# Reshaping a minibinder against a MerR family regulator

A tryptophan on a β-strand, with tyrosine and proline from a loop nearby, marks a richly aromatic site on a MerR family transcriptional regulator from Mesorhizobium sp. Our starting design is a 74-residue minibinder aimed at this surface. All structures and outcomes here are predictions from modelling, and none has been checked at the bench.

Target sequence: MDREFTLAEVTSITGAKRRTVQLWAEAGAIQADAATERAGTGVYRRFSRSEALVACMLASLSYLKMSIGELVQRGADLRKWIETADRTEIDDCISGKREMIVFFWRCEEYPEHPMLVFINRPGDPLDSSINFFGTQVIRAASEPQALLVCIPLGSRLRALA

Starting binder: DEFIKFAMDLLVRNTNMTEEQADKIAEDLIKLDFDPEKDKKLEEKLKKILEKNGVPKKDQKFHINVIIASKLAQ

Predicted complex (target, then binder):
């Protein structure tokens, strides 16, 4: 059973300002457990491990000063991916045995704005992953105004243990 | 052949592609035995394979990108 996180713990894990994390929660970019959304003395919002993982990605995106609407959409995309993901792979990324990297595209060729979550295979160095992403950069160079965003989630995930 | 498994795994895990679709597409990719640098009609061939196996037209360009990039990266 996964631990749960308070808003203060999410703030500490992400390094974001408390007000920023509060905005994420209020806008729905991260979603507290429904049982803890009700107003009540001594009951604070709690976030699942999955939502804390979403917050780690949002912290990196906030450096780009994306609108709150964009953060909500990117959070929803990652949340959807987590719902069908292999739990063992996520556990390995949290323990540091594997790395998790999020990619998404903005270009005319992919109007659906695809997201790809990459996790390296156990015992596989990241070299094959670097070749794949280098190829993606080269392929994007032929597109006018292409943007490829790469978010290594890295050591932030370790705090989710 | 390892690139095919790599590409299909990425697509199943990151798009609406099902494992059944991925298995059928993989079979067709093995038979194609393509060279991305030499095959001028490669994207057309890949579109036909994806369309035959139920990949919506709007998603085909990104799927093709993943397949080609996986081949080039090996």
């Amino acid at each position: 059973m996964d631990r749960e996180f308070t808003l203060a713990e999410v703030t500490s894990i992400t390094g974001a300002k408390r007000r920023t994390v509060q905005l994420w929660a209020e806008a729905g970019a991260i979603q507290a457990d429904a049982a803890t959304e009700r107003a009540g003395t001594g009951v604070y919002r709690r976030f699942s491990r999955s939502e804390a993982l979403v917050a780690c990605m949002l912290a990196s995106l906030s450096y780009l000063k994306m609108s709150i609407g964009e953060l909500v959409q990117r959070g929803a995309d990652l949340r959807k991916w987590i719902e069908t993901a292999d739990r063992t792979e996520i556990d390995d990324c949290i323990s540091g045995k594997r790395e998790m990297i999020v990619f998404f595209w903005r270009c005319e060729e992919y109007p659906e704005h695809p997201m790809l979550v990459f996790i390296n295979r156990p015992g596989d160095p990241l070299d094959s992953s670097i070749n794949f992403f280098g190829t993606q950069v080269i392929r994007a160079a032929s597109e006018p105004q292409a943007l490829l965003v790469c978010i290594p989630l890295g050591s932030r995930l370790r705090a989710l243990a | 052949d390892e690139f095919i498994k790599f590409a299909m795994d990425l697509l199943v895990r990151n798009t609406n592609m099902t494992e059944e679709q991925a298995d059928k597409i993989a079979e067709d990719l093995i038979k194609l035995d393509f060279d991305p640098e030499k095959d001028k009609k490669l994207e057309e061939k890949l579109k036909k394979i994806l369309e035959k196996n139920g990949v919506p037209k709007k998603d085909q360009k990104f799927h093709i990108n993943v397949i080609i990039a996986s081949k080039l990266a090996q």

The binder presents its first and fourth helices to the target. From helix 1, Phe6, Leu10, Arg13 and Asn14 meet target residues including Trp81, Glu89, Leu116 to Phe118, and Phe132. Helix 4 runs from the target's loop at Glu109 to Pro114, past that tryptophan, Trp105, and on to the helix bearing Phe132. Each step makes one swap in the best design so far, called the parent.

## 1. N14Y

With N14Y, computed binding goes down sharply. The binder's Asn14 packs on the target's Leu116 and Val117 and hydrogen-bonds to Trp81 and the Val117 backbone. With tyrosine, no reliable binding pose emerges. A small amide can tuck against a strand and pair with its backbone, which a bulky ring probably cannot do here. Asn14 stays.

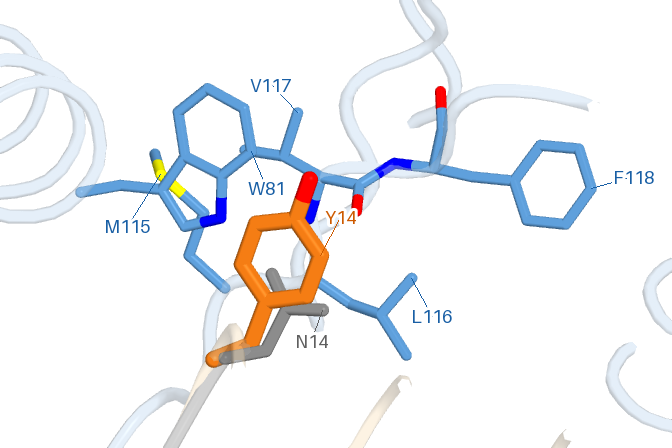
N14Y laid onto the parent's pose near the target's Trp81, Leu116 and Val117, with the old side chain in gray, the new one in orange and target residues in blue. Each close-up shows one of several predicted models, with close polar atoms joined by dashes; only those that persist from model to model count as bonds in the text.

## 2. A73L

A73L is expected to enhance affinity. The binder's Ala73 rests on the target's Asn131 and Phe132, whereas leucine reaches Phe118 and Ser129, and the whole pose shifts. The binder's Phe6 and Leu10 leave Phe132, Leu10 picks up Phe133, and Phe62 gains Val137. Arg13 now packs on Trp81 and gives up its backbone hydrogen bond with that residue.

The longer hydrophobic side chain plausibly covers aromatic surface beyond alanine's reach, though the repositioning may matter as much. This variant becomes the parent.

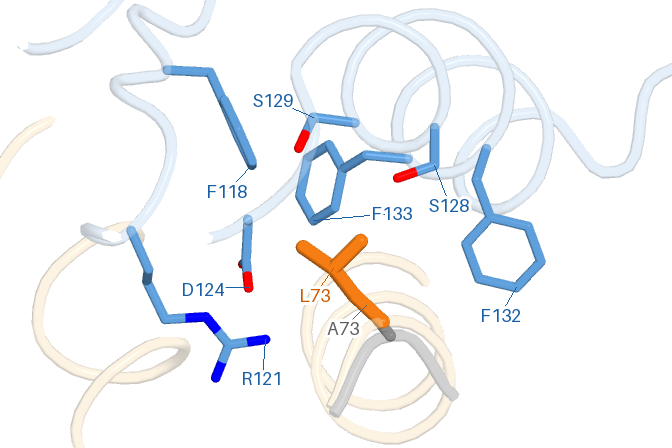
A73L, with the old binder laid onto the new pose, among the target's Phe118, Ser129, Phe132 and Phe133.

## 3. F62W

The F62W variant is expected to be a much weaker binder. In the parent, Phe62 sits among the target's Trp105, Tyr110, Pro114 and Val137, a nonpolar cluster well suited to an aromatic ring. Tryptophan leaves the binder without a convincing placement, perhaps because its fused rings exceed the available space. The swap is discarded.

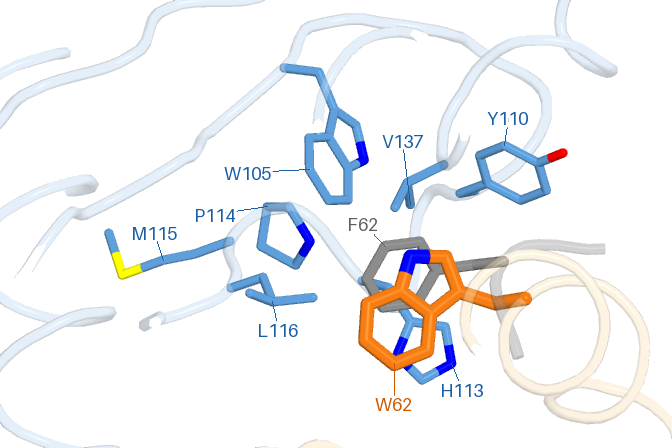
F62W beside the target's Trp105, Tyr110, Pro114 and Val137.

## 4. D59F

D59F scores far below the parent. The binder's Asp59 lies near the target's Glu112, so removing a negative charge might seem helpful, yet the phenylalanine variant has no dependable pose. The contacts do not explain this, although a large hydrophobic ring may simply be a poor neighbour for an acidic loop. Aspartate remains.

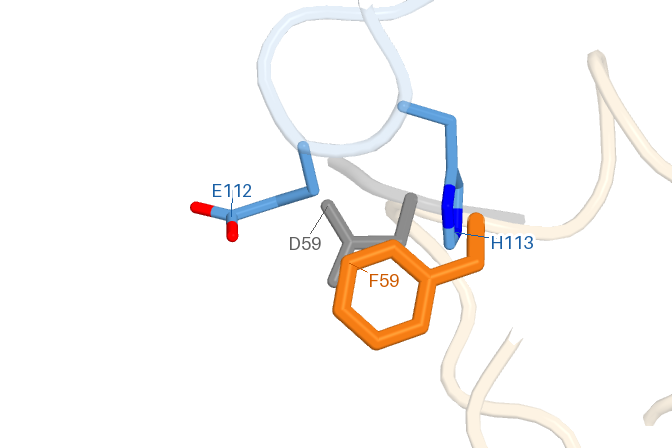
D59F near the target's Glu112 and His113.

## 5. N14Y with Leu73 present

Tried on the Leu73 parent, N14Y is again expected to reduce affinity greatly. In this pose, the binder's Asn14 still packs on the target's Leu116 and hydrogen-bonds to the Val117 backbone, and tyrosine once more gives no trustworthy complex. That backbone bond is common to both parents, which suggests it is worth protecting. The parent is unchanged.

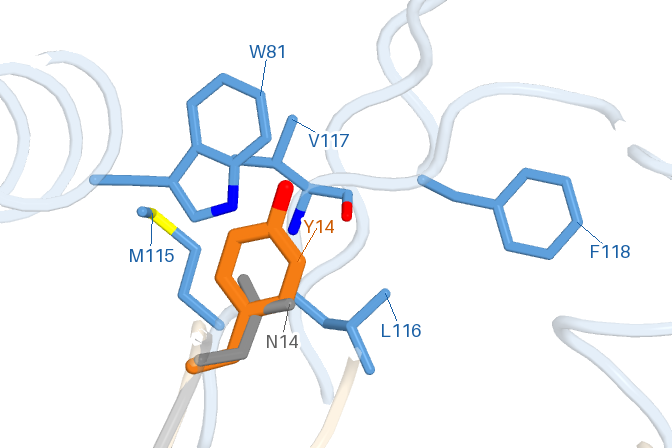
N14Y laid onto the parent's pose alongside the target's Trp81 and Met115 to Phe118.

## 6. F62P

Computed binding goes down steeply with F62P. The swap removes the binder's ring from the pocket formed by the target's Trp105, Tyr110, Pro114 and Val137, and no clear pose remains. Proline likely fills little of that space, and because it lacks a backbone NH, it may also distort helix 4. It is not kept.

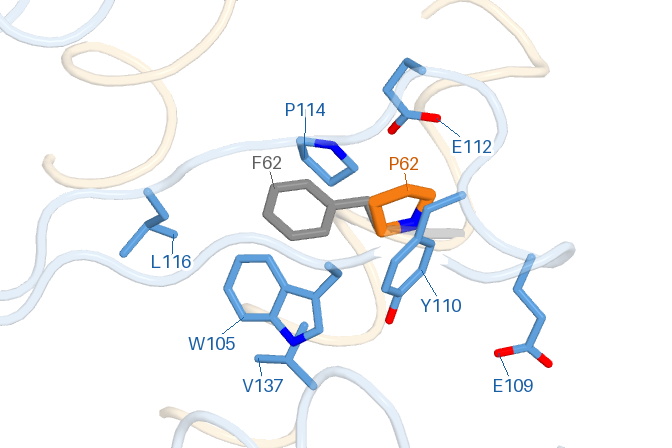
F62P laid onto the parent's pose near the target's Trp105, Tyr110, Pro114 and Val137.

## 7. N65I

N65I is expected to make a far weaker binder. The binder's Asn65 hydrogen-bonds to the target's Tyr110 while packing on Val137. Isoleucine could in principle keep the packing, but its side chain cannot hydrogen-bond, and the model finds no secure placement. This spot seems to need a polar group despite its hydrophobic neighbours, so asparagine stays.

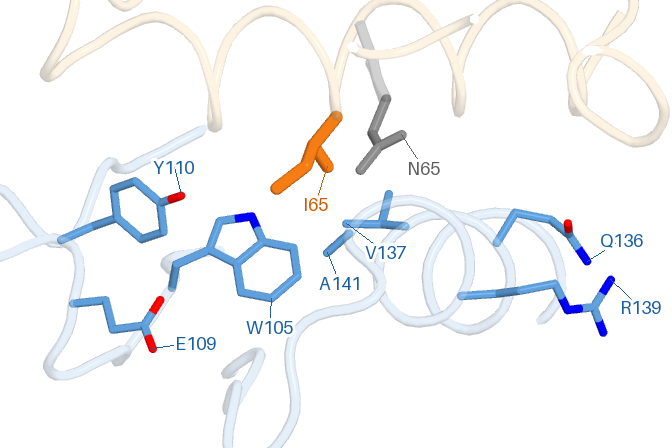
N65I amid the target's Tyr110, Gln136, Val137 and Arg139.

## 8. F62Y

F62Y also scores well below the parent, by a large margin. Tyrosine adds only a hydroxyl to the binder ring that contacts the target's Trp105, Tyr110, Pro114 and Val137, yet the pose becomes unreliable. The hydroxyl may crowd the pocket or be buried without a partner. Being aromatic appears insufficient here, and Phe62 is retained.

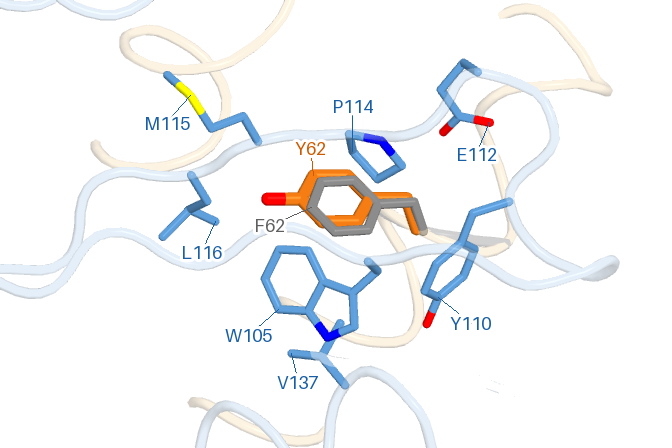
F62Y laid onto the parent's pose among the target's Trp105, Tyr110, Pro114 and Leu116.

## 9. V66I

V66I leaves computed binding about level. The binder's Val66 packs on the target's Val137, while isoleucine packs on Leu116 instead. Exchanging one aliphatic contact for another seems to be an even trade. With nothing clearly gained, the parent keeps valine.

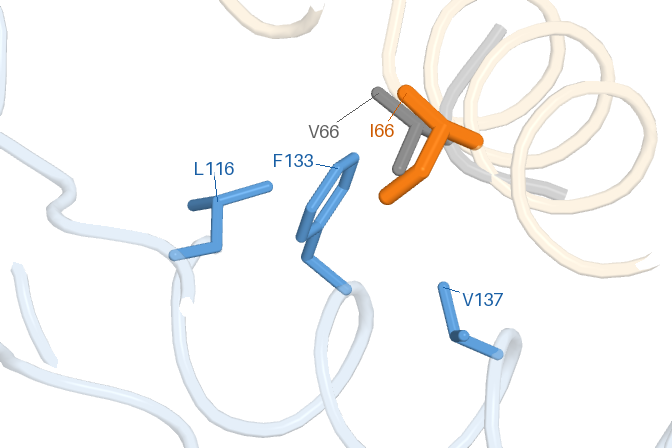
V66I near the target's Leu116, Phe133 and Val137.

## 10. V66K

A large drop in affinity is expected from V66K. Lysine replaces the binder's contact with the target's Val137 by a long, charged side chain, and no credible pose results. Since valine and isoleucine both work, the likely problem is placing a charge against hydrophobic surface. The swap is dropped.

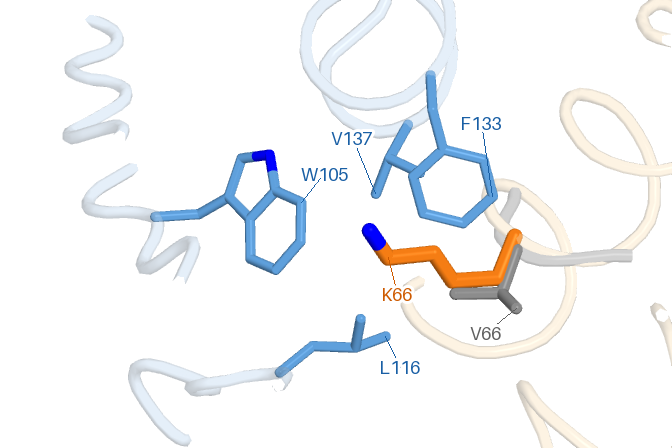
V66K laid onto the parent's pose by the target's Trp105, Leu116, Phe133 and Val137.

## 11. A69F

After A69F, computed binding goes far down. The binder's Ala69 packs on the target's Phe133 and Gln136, and the phenylalanine variant cannot be placed with any certainty. Alanine's methyl group probably lets the two helices approach closely, leaving no room for a ring. Ala69 stays.

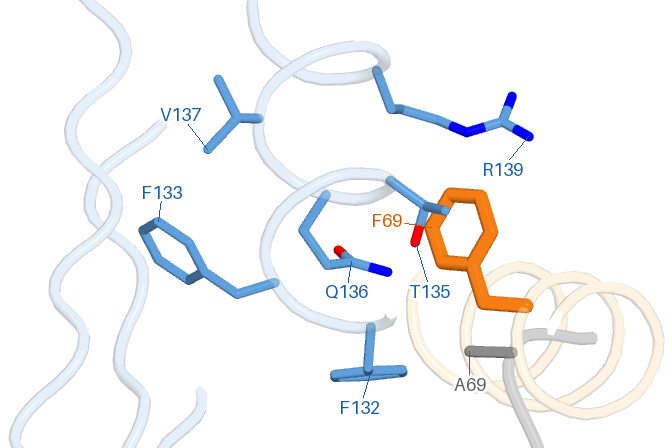
A69F against the target's Phe132, Phe133, Gln136 and Val137.

## 12. F62T

F62T is expected to reduce affinity severely. Threonine gives no settled pose, and is probably too short and polar to replace the binder's ring against the target's Trp105, Tyr110, Pro114 and Val137. With larger, smaller and hydroxyl-bearing replacements all faring badly, the pocket appears closely matched to phenylalanine, which is kept.

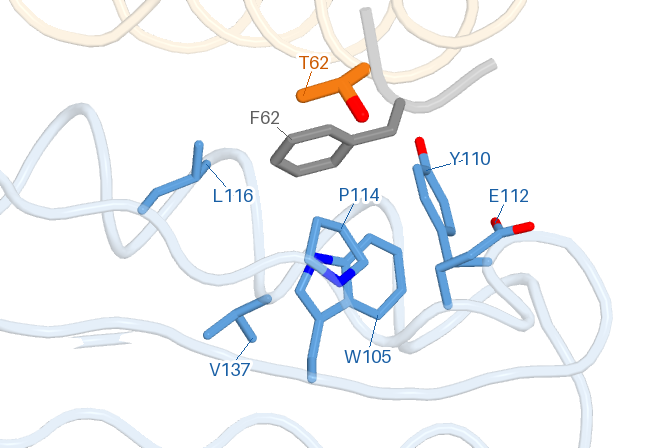
F62T facing the target's Trp105, Tyr110, Pro114 and Val137.

## 13. K61E

The charge reversal K61E scores far below the parent. The binder's Lys61 packs on the target's Glu109 and Tyr110, and with glutamate the model offers no firm pose. This loop also carries Glu112, so an added negative charge is likely to be repelled. Lysine is retained.

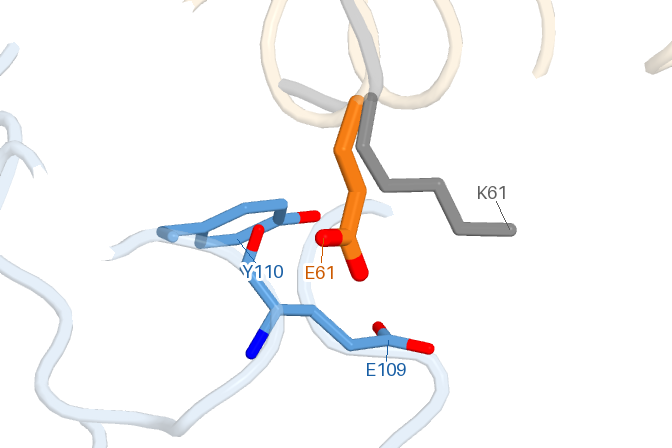
K61E laid onto the parent's pose next to the target's Glu109 and Tyr110.

## 14. R13L

R13L is expected to be a much weaker binder. The binder's Arg13 packs on the target's Trp81 and forms a salt bridge with Glu89. Leucine keeps Trp81 and adds Ala85, but cannot pair with the acid.

Elsewhere, the binder's Leu10 gains Phe118, while Thr15 and Asp59 engage His113 and Asp59 moves away from Glu112. However, Phe62 loses Pro114 and Leu72 loses Phe132. The new contacts apparently do not repay the lost salt bridge and packing, so Arg13 stays.

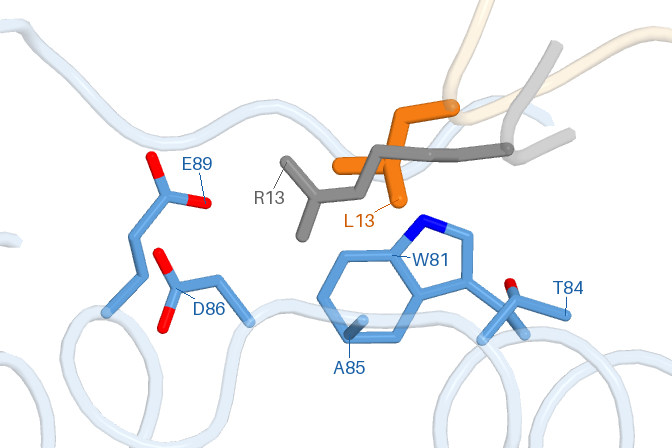
R13L near the target's Trp81, Thr84, Ala85 and Glu89.

## 15. I64L

Computed binding goes up with I64L. Neither isoleucine nor leucine makes a lasting target contact from this binder position. The gains appear elsewhere: the binder's Arg13 packs on and hydrogen-bonds to the target's Thr84, and Lys61 forms a salt bridge with Glu109.

Leucine generally suits helices better than β-branched isoleucine and may subtly adjust the binder's own packing, but the contacts do not reveal the mechanism. This design is the new parent.

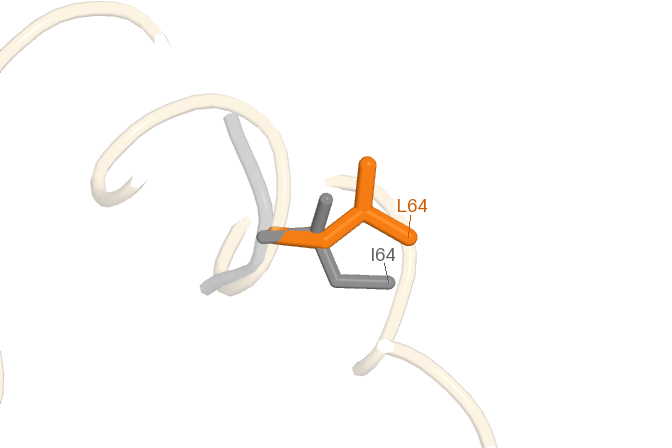
I64L in the binder, with no target residue close enough to be drawn.

## 16. S70T

The S70T variant is expected to be a stronger binder. The binder's Ser70 only grazes the target's Phe133, whereas threonine packs against it. The added methyl group probably closes a small gap beside the ring while preserving the hydroxyl. Thr70 is carried forward with Leu64 and Leu73.

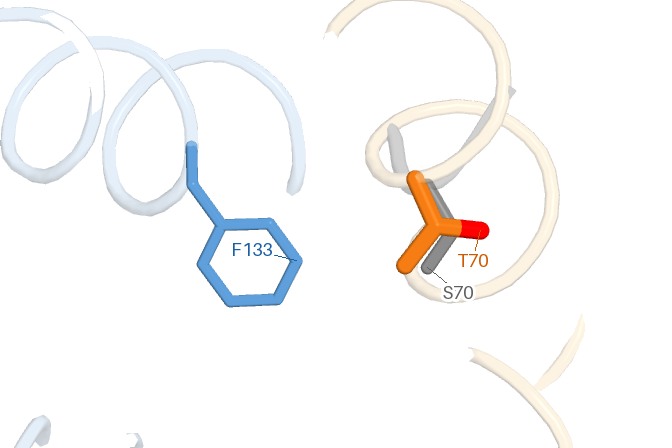
S70T beside the target's Phe133.

## 17. A69V

A69V scores below the parent. The binder's Ala69 touches the target's Phe133 and Gln136, but valine keeps only Gln136. The binder's Asn65 and Val66 also lose their packing on Val137, and Asn65 loses its hydrogen bond to that residue's backbone.

Valine seems to wedge the helices apart, a milder version of the crowding inferred for phenylalanine. Alanine is kept.

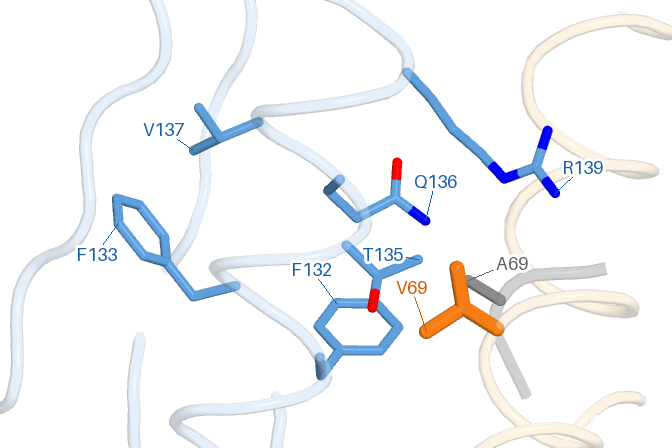
A69V near the target's Phe133, Gln136 and Val137.

## What this target wants

The best design combines A73L, I64L and S70T. It is expected to be a far stronger binder than the starting design, and its interface is modelled with confidence.

Final binder: DEFIKFAMDLLVRNTNMTEEQADKIAEDLIKLDFDPEKDKKLEEKLKKILEKNGVPKKDQKFHLNVIIATKLLQ

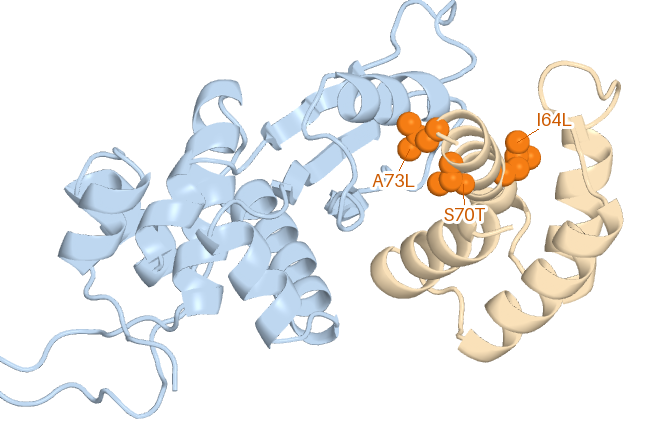
The whole final complex, with the target in pale blue, the binder in pale orange and the side chains that differ from the start as orange spheres.

The predictions favor closely fitted hydrophobic side chains along helix 4. Binder position 62 needs phenylalanine for the target's Trp105, Tyr110, Pro114 and Val137, while position 66 accepts valine or isoleucine. Ala69 should stay small, with Thr70 meeting the target's Phe133 and Leu73 reaching Phe118 and Phe133. The binder's Phe6 and Leu10 also cover Phe118, though neither was varied. Away from direct contact, leucine is preferred at position 64.

They also favor specific polar partners around this core. The binder's Asn14 bonds to the target's Val117 backbone, and Asn65 to Tyr110 and the Val137 backbone. Positive charges at binder positions 13 and 61 complement the target's Glu89 and Glu109.

The changes to avoid, according to the models, are extra bulk at binder positions 14 and 69, any of the tested replacements for Phe62, phenylalanine at 59, lysine at 66, an acid at 61, and hydrophobic substitutes for Arg13 or Asn65.